# Binding the strand edge and neighbouring helix of CheX

The binder covers an exposed β-strand edge and the adjacent N-terminal helix of CheX, a chemotaxis protein from Brachyspira. One binder strand pairs with that edge, while the binder's second helix lies against nonpolar side chains beside it.

Target sequence: MFDLDVVNAFSKGTVVILKSYFNSNVGKGSIKIHRNANHVGGVIVFIGINGDLSGRLMFNMSKATAFKLASALNMESITVIDDMFISTIKEFVNMVAGSAINELSTKHIDLDMTPPAILMSDQLSMLERENDQILSICYKTELGEIFMNLIIFNQTPS

Starting binder, 63 residues: MSIREIKELAEKLFKALGVSADFDFSDENGDSVDIEVEVDFDDDEQVEDSIRILIKVLEELFS

Predicted structure:
């Protein structure tokens, strides 16, 4: 089940990183709870979350938005999918997760993350386990819409 | 609480918060609930309070 401090740390971490490192403000957006995050396309980047809880953090955006994201951090036009593009998109999720994990550590919630993975497709369907709840946040940014999906796995008592 | 009662309570809470919410209770057994709220990320308190309500609703539905 979702913890308020955990969700808030990732949500605010995304806003802070976009503003501080990607020179992009976030205004309006939406927050959704659902069971099946099915329709993804463009660029997907994700990490595993482990420690006091287990889960997955996933960002999804169009290729156009991803190019803008990469260009913003590098302060130059990135127009091809190359090592710099991939590294920037991976660094984005590392920055967000690092911000959230640091915040949660001050609240005595100790988490770790896996290395990020990136997928790119025009059409991709993601299937989650039926019992897992998905919290999705759509950030309407100057770079385009960025979707954050947070999944907390049901924990087995030790 | 019934799913209808949970929805009515959530609607009251989001209305009091000034947040637009959309609920989809489409399963006839009430097992499928999608909740989406519109927020202003310039208002940290509104965002945090919206998340708090959503988590509470989820806890009532699936606890």
């Amino acid at each position: 089940m979702f913890d308020l401090d955990v969700v808030n740390a990732f949500s605010k971490g995304t806003v802070v990183i976009l503003k501080s490192y990607f020179n992009s403000n976030v205004g309006k957006g939406s927050i959704k709870i659902h069971r099946n995050a099915n329709h993804v396309g463009g660029v997907i980047v994700f990490i595993g979350i482990n420690g006091d809880l287990s889960g997955r953090l996933m960002f999804n955006m169009s290729k156009a938005t991803a190019f803008k994201l990469a260009s913003a951090l590098n302060m130059e036009s990135i127009t091809v999918i190359d090592d710099m593009f991939i590294s920037t998109i991976k660094e984005f999720v590392n920055m967000v997760a690092g911000s959230a994990i640091n915040e949660l550590s001050t609240k005595h919630i100790d988490l770790d993350m896996t290395p990020p993975a990136i997928l790119m497709s025009d059409q991709l369907s993601m299937l989650e386990r039926e019992n897992d709840q998905i919290l999705s946040i759509c950030y309407k940014t100057e770079l385009g819409e960025i979707f954050m999906n947070l999944i907390i796995f049901n924990q087995t008592p030790s | 609480m019934s799913i209808r009662e949970i929805k009515e309570l959530a609607e009251k809470l989001f209305k009091a918060l000034g947040v637009s919410a959309d609920f989809d209770f489409s399963d006839e057994n009430g097992d499928s609930v999608d909740i989406e709220v519109e927020v202003d990320f310039d208002d940290d308190e509104q965002v945090e309070d919206s998340i708090r309500i959503l988590i509470k609703v989820l806890e009532e539905l699936f606890s």

All structures and binding effects here are computed, and none is measured. Mutations always refer to the binder, and the starting design is the first running best.

## The strand and its flanking loops

Q: Binder strand residue D34 rests on target K32, and E38 grazes target G29 and S30. Following D34E/E38D, how does binding compare with the running best?

A: It is predicted to be comparable, so neither mutation is kept. E34 lies against target H34, D38 still grazes the same residues, and binder V37 loses its packing on target I31. Keeping both negative charges may soften the change.

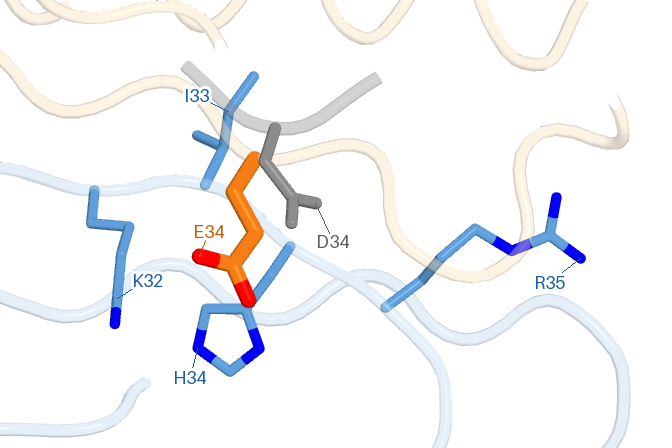
D34E beside target K32 and H34, with the old side chain gray, the new one orange and target residues blue. Here and below, any dashes link polar atoms that lie close in one sampled model; the description keeps to bonds found in a majority of the models.

Q: Binder loop residue V33 brushes target I33, and strand residue D40 brushes target G27 and K28. Is V33I/D40S a gain, a loss or a wash?

A: A predicted wash, and it is set aside. Both contacts stay marginal, which probably explains the indifference.

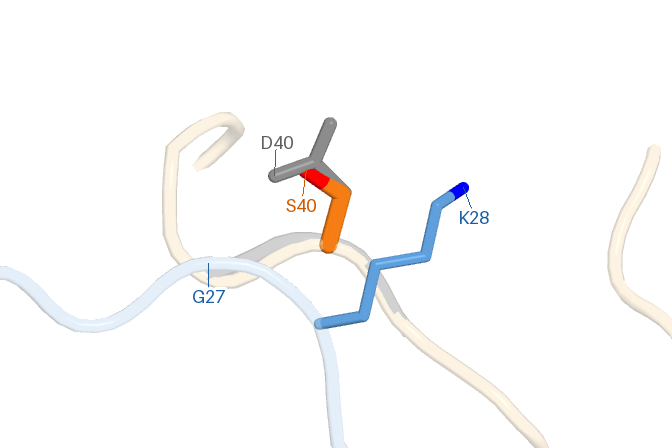
D40S near target G27 and K28.

## The second helix and nearby contacts

Q: In the binder's second helix, R52 leans on target L4, and L54 on target I31 and I33. Does R52E/L54A push affinity up or down?

A: Down, by prediction, so it is dropped. E52 still touches L4, but A54 reaches only I33. Despite a new salt bridge from binder E48 to target K12, the lost nonpolar bulk may be costly, though the charge reversal could also matter.

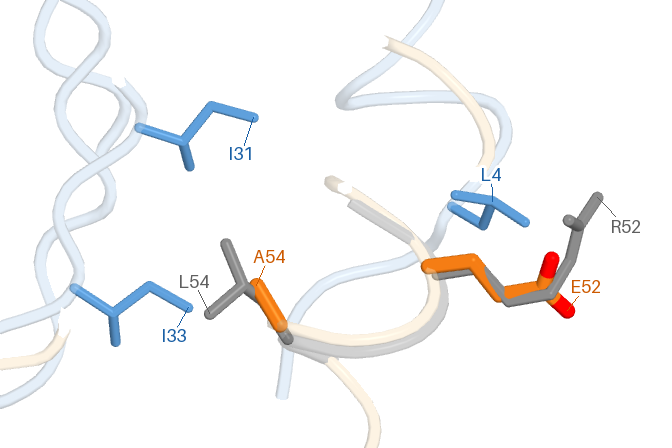
L54A and R52E with target L4, I31 and I33.

Q: Binder V33 brushes target I33, and F62, at the helix end, rests on target R35 and Q133. Does V33I/F62L strengthen binding?

A: Yes, predicted binding improves, and this becomes the running best. Binder I33 also grazes target H34, while L62 settles against target M1, a plausible nonpolar partner. V33I brought no gain alongside D40S, which hints at F62L without isolating it.

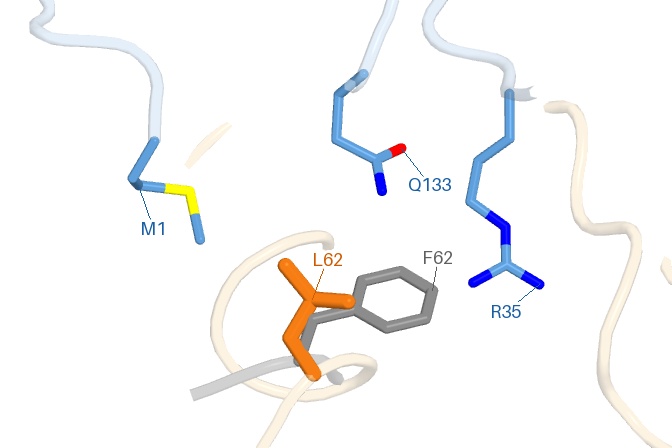
F62L with target M1, R35 and Q133.

Q: Binder I35 forms a backbone hydrogen bond with target I33, and I51 nestles against target L4, V7 and I31. What does I35R/I51F do to complex formation?

A: It is predicted to be strongly disfavoured, and the variant is discarded. Binder R35 loses that backbone bond. F51 leaves L4 and spreads across target V7, N8, S11, I31, L135 and I137. Wider contact need not mean better fit: the ring may crowd the site, or the arginine may disturb strand pairing.

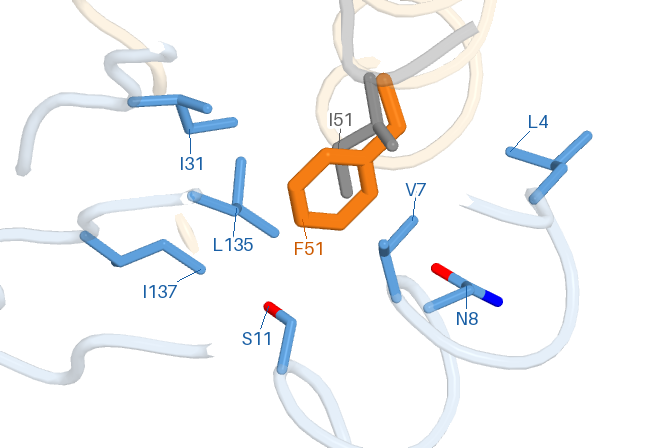
I51F among target L4, V7, N8, S11, I31, L135 and I137.

Q: Binder I51 sits within the helix, against target L4, V7 and I31. Following I51P, how does binding compare?

A: It is predicted to be much weaker, so isoleucine stays. P51 keeps V7 and I31 but loses L4, and binder L62 leaves target M1. Proline is shorter and cannot donate a helical hydrogen bond, so both packing and helix shape probably suffer.

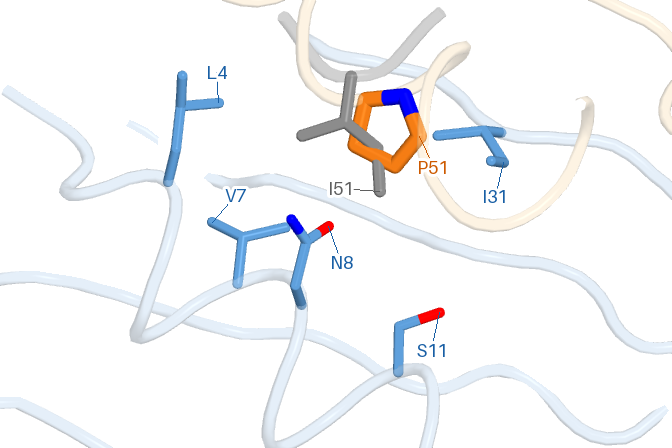
I51P with target L4, V7, N8, S11 and I31.

## The middle of the paired strand

Q: Binder V37 meets target I31 through both backbone hydrogen bonding and side-chain packing. Is V37D a gain, a loss or a wash?

A: A large predicted loss, and it is rejected. The binder can no longer be placed reliably. Aspartate is a poor strand former and would put charge against a nonpolar neighbour, likely undermining the pairing.

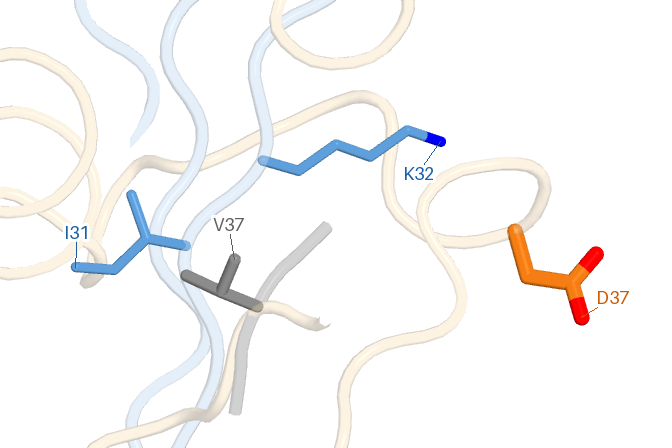
V37D, overlaid on the earlier design's pose, beside target I31 and K32.

Q: Binder E36 hydrogen-bonds to target S30 and lies against K32, while D40 now forms a salt bridge with target K28. Does E36L/D40S move affinity up or down?

A: Sharply down in the prediction, so both acids stay. No dependable pose emerges. Leucine cannot replace the side-chain hydrogen bond, and losing both charges may weaken attraction to the lysines. D40S was tolerated earlier, but before that salt bridge appeared.

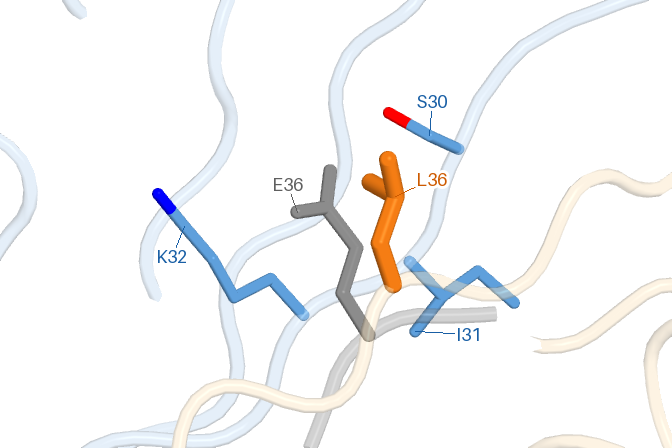
E36L beside target S30, I31 and K32.

## The interface rim and positions beyond it

Q: Binder loop residue V19 makes no lasting contact with the target. Does V19L strengthen binding?

A: Yes, binding is predicted to strengthen, and V19L joins the running best. L19 also stays clear of the target, and binder D31 loses a hydrogen bond to the backbone of target R35. The contacts do not explain the gain; better packing within the binder is one possibility.

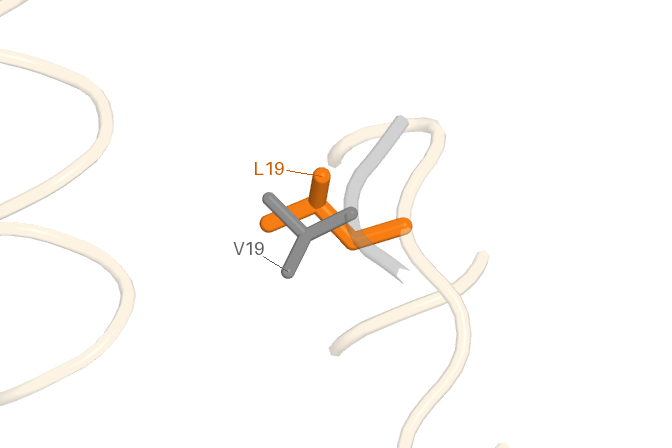
V19L, with no target residue close enough to draw.

Q: Binder loop residue G30 has no steady target partner, and E38 skims target G29 and S30. What does G30L/E38D do to complex formation?

A: It is predicted to be disfavoured, and the pair is dropped. L30 just reaches target R35, D38 remains peripheral, and binder D34 loses contact with target H34. These small shifts do not identify a cause.

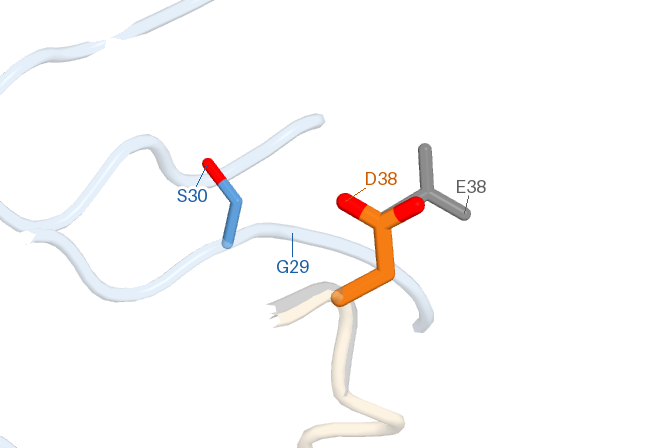
E38D beside target G29 and S30.

Q: Neither E11, in the binder's first helix, nor G30 steadily touches the target. Following E11R/G30L, how does binding compare?

A: It is predicted to be better, and both mutations are carried forward. R11 stays off the target, but L30 makes a backbone hydrogen bond to target R35. Binder I33 also pairs with that residue's backbone, and binder D34 gains a salt bridge to target K32. Longer strand pairing may explain the gain, though neither mutation can take sole credit.

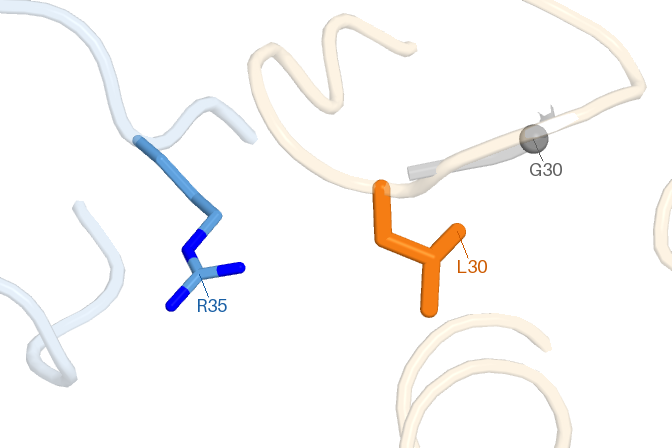
G30L near target R35, with the old binder overlaid on the new pose.

## The ends of the paired strand

Q: Binder V39 pairs with the backbone of target G29 and rests on target I31, while D40 forms a salt bridge with target K28. Is V39E/D40S a gain, a loss or a wash?

A: A heavy predicted loss, so it is not kept. The model finds no trustworthy placement. Charge beside I31 is a likely problem, echoing V37D, but removing the salt bridge may contribute.

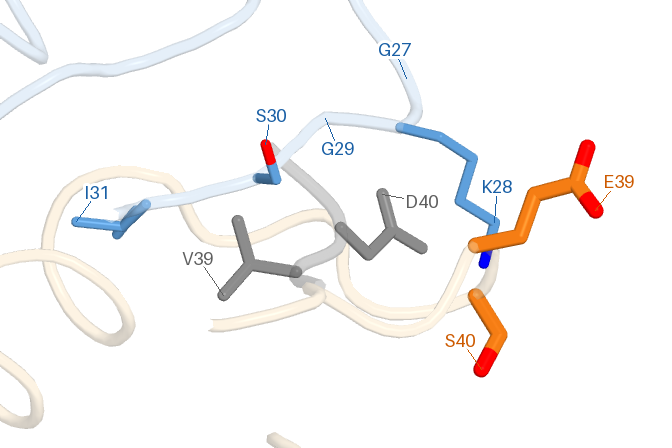
V39E and D40S, overlaid on the earlier design's pose, along target G27 to I31.

Q: Binder I33 lies against target R35 and hydrogen-bonds to its backbone. Does I33Y send affinity up or down?

A: Down, according to the prediction, and isoleucine stays. Y33 keeps both interactions and adds contact with target H34, so lost contacts are not the explanation. A β-branched residue may simply support the extended backbone better.

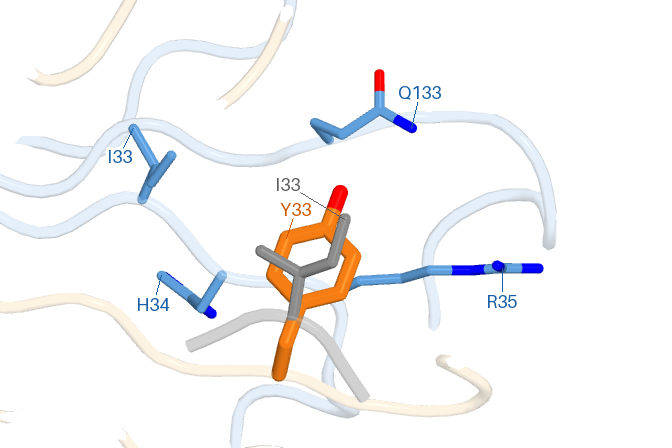
I33Y with target I33, H34, R35 and Q133.

## Polar positions around the interface

Q: D44, in the binder's second helix, has no persistent target contact. Does D44E strengthen binding?

A: No, predicted binding stays about the same, and D44 remains. E44 is also out of contact, so its extra length probably matters little. Binder D31 gains a backbone hydrogen bond to target N36 without evident benefit.

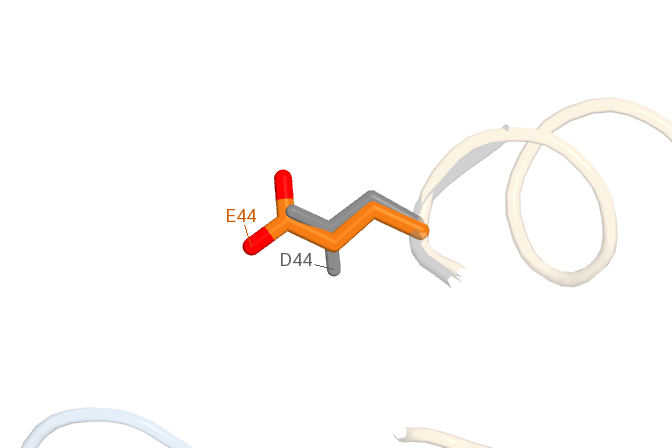
D44E, with no target residue in drawing range.

Q: Binder E38 grazes target G29 and S30, and R52 leans on target L4. What does E38D/R52Q do to complex formation?

A: It is predicted to be strongly disfavoured, and the variant is discarded. D38 and Q52 keep the same partners, so the contacts leave the loss unexplained.

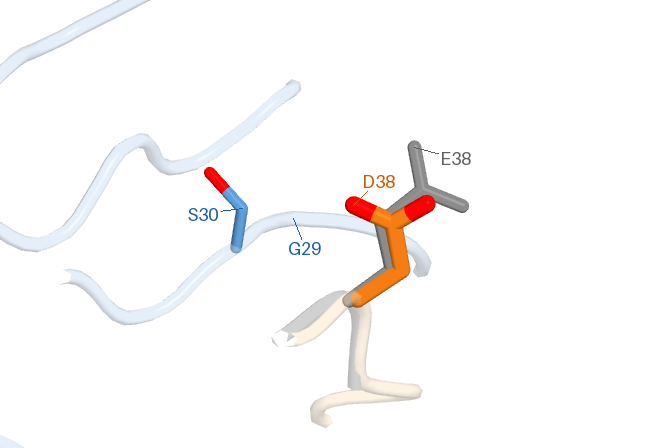
E38D next to target G29 and S30.

Q: Binder R52 rests on target L4. Following R52Q alone, how does binding compare?

A: It is predicted to be comparable, so R52 stays. Q52 still touches L4, and binder E48 gains a salt bridge to target K12. This implicates E38D, alone or combined with R52Q, in the preceding loss. Aspartate may weaken the strand, but its tolerance alongside D34E suggests that context matters.

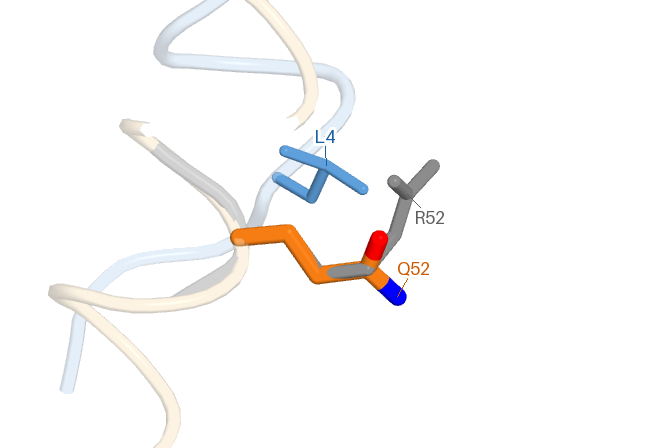
R52Q beside target L4.

Q: Binder loop residue S32 lightly touches target N36. Is S32N a gain, a loss or a wash?

A: A predicted wash, and it is not kept. N32 hydrogen-bonds to N36, but such a bond at the rim may merely replace one with water.

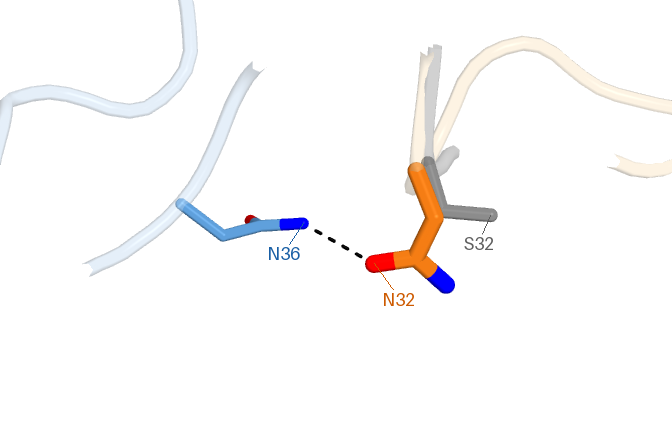
S32N beside target N36.

## What this target wants

The overall best design carries E11R/V19L/G30L/V33I/F62L. It has a confidently modelled interface and is predicted to bind far better than the starting binder.

Final binder: MSIREIKELARKLFKALGLSADFDFSDENLDSIDIEVEVDFDDDEQVEDSIRILIKVLEELLS

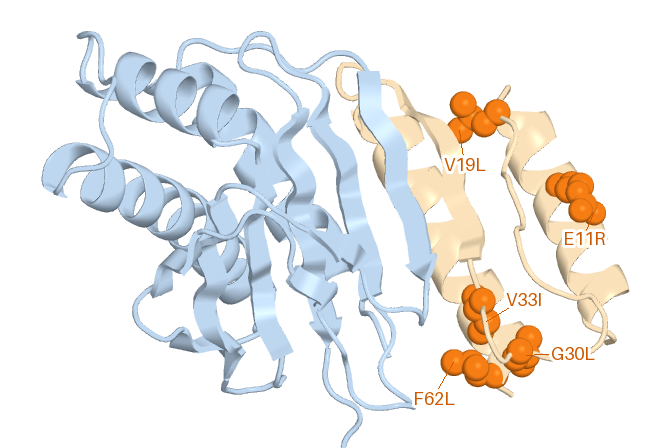
The final complex, with the target pale blue, the binder pale orange and side chains that differ from the start as orange spheres.

The predictions favor continuous backbone pairing: binder I33, I35, V37, V39 and F41 meet target R35, I33, I31, G29 and G27, respectively. Nonpolar, β-branched side chains suit binder positions 33, 35, 37 and 39. Acidic D34, E36 and D40 complement target K32, S30 and K28, and glutamate looks safer than aspartate at binder position 38.

They also favor aliphatic packing from binder I51, L54, I55 and L58 over the patch formed by target M1, F2, L4, V7, I31 and I33. Binder F41 supplies an aromatic contact with target V15, V26, I137 and Y139, although no variant tests it. Leucine at binder position 19 helps the prediction without touching the target.

The predictions argue against charge at the strand's nonpolar positions, proline in the contacting helix and tyrosine at binder position 33. Enlarging I51, shrinking L54 and stripping the strand's acids also look risky, though those mutations appear only in pairs.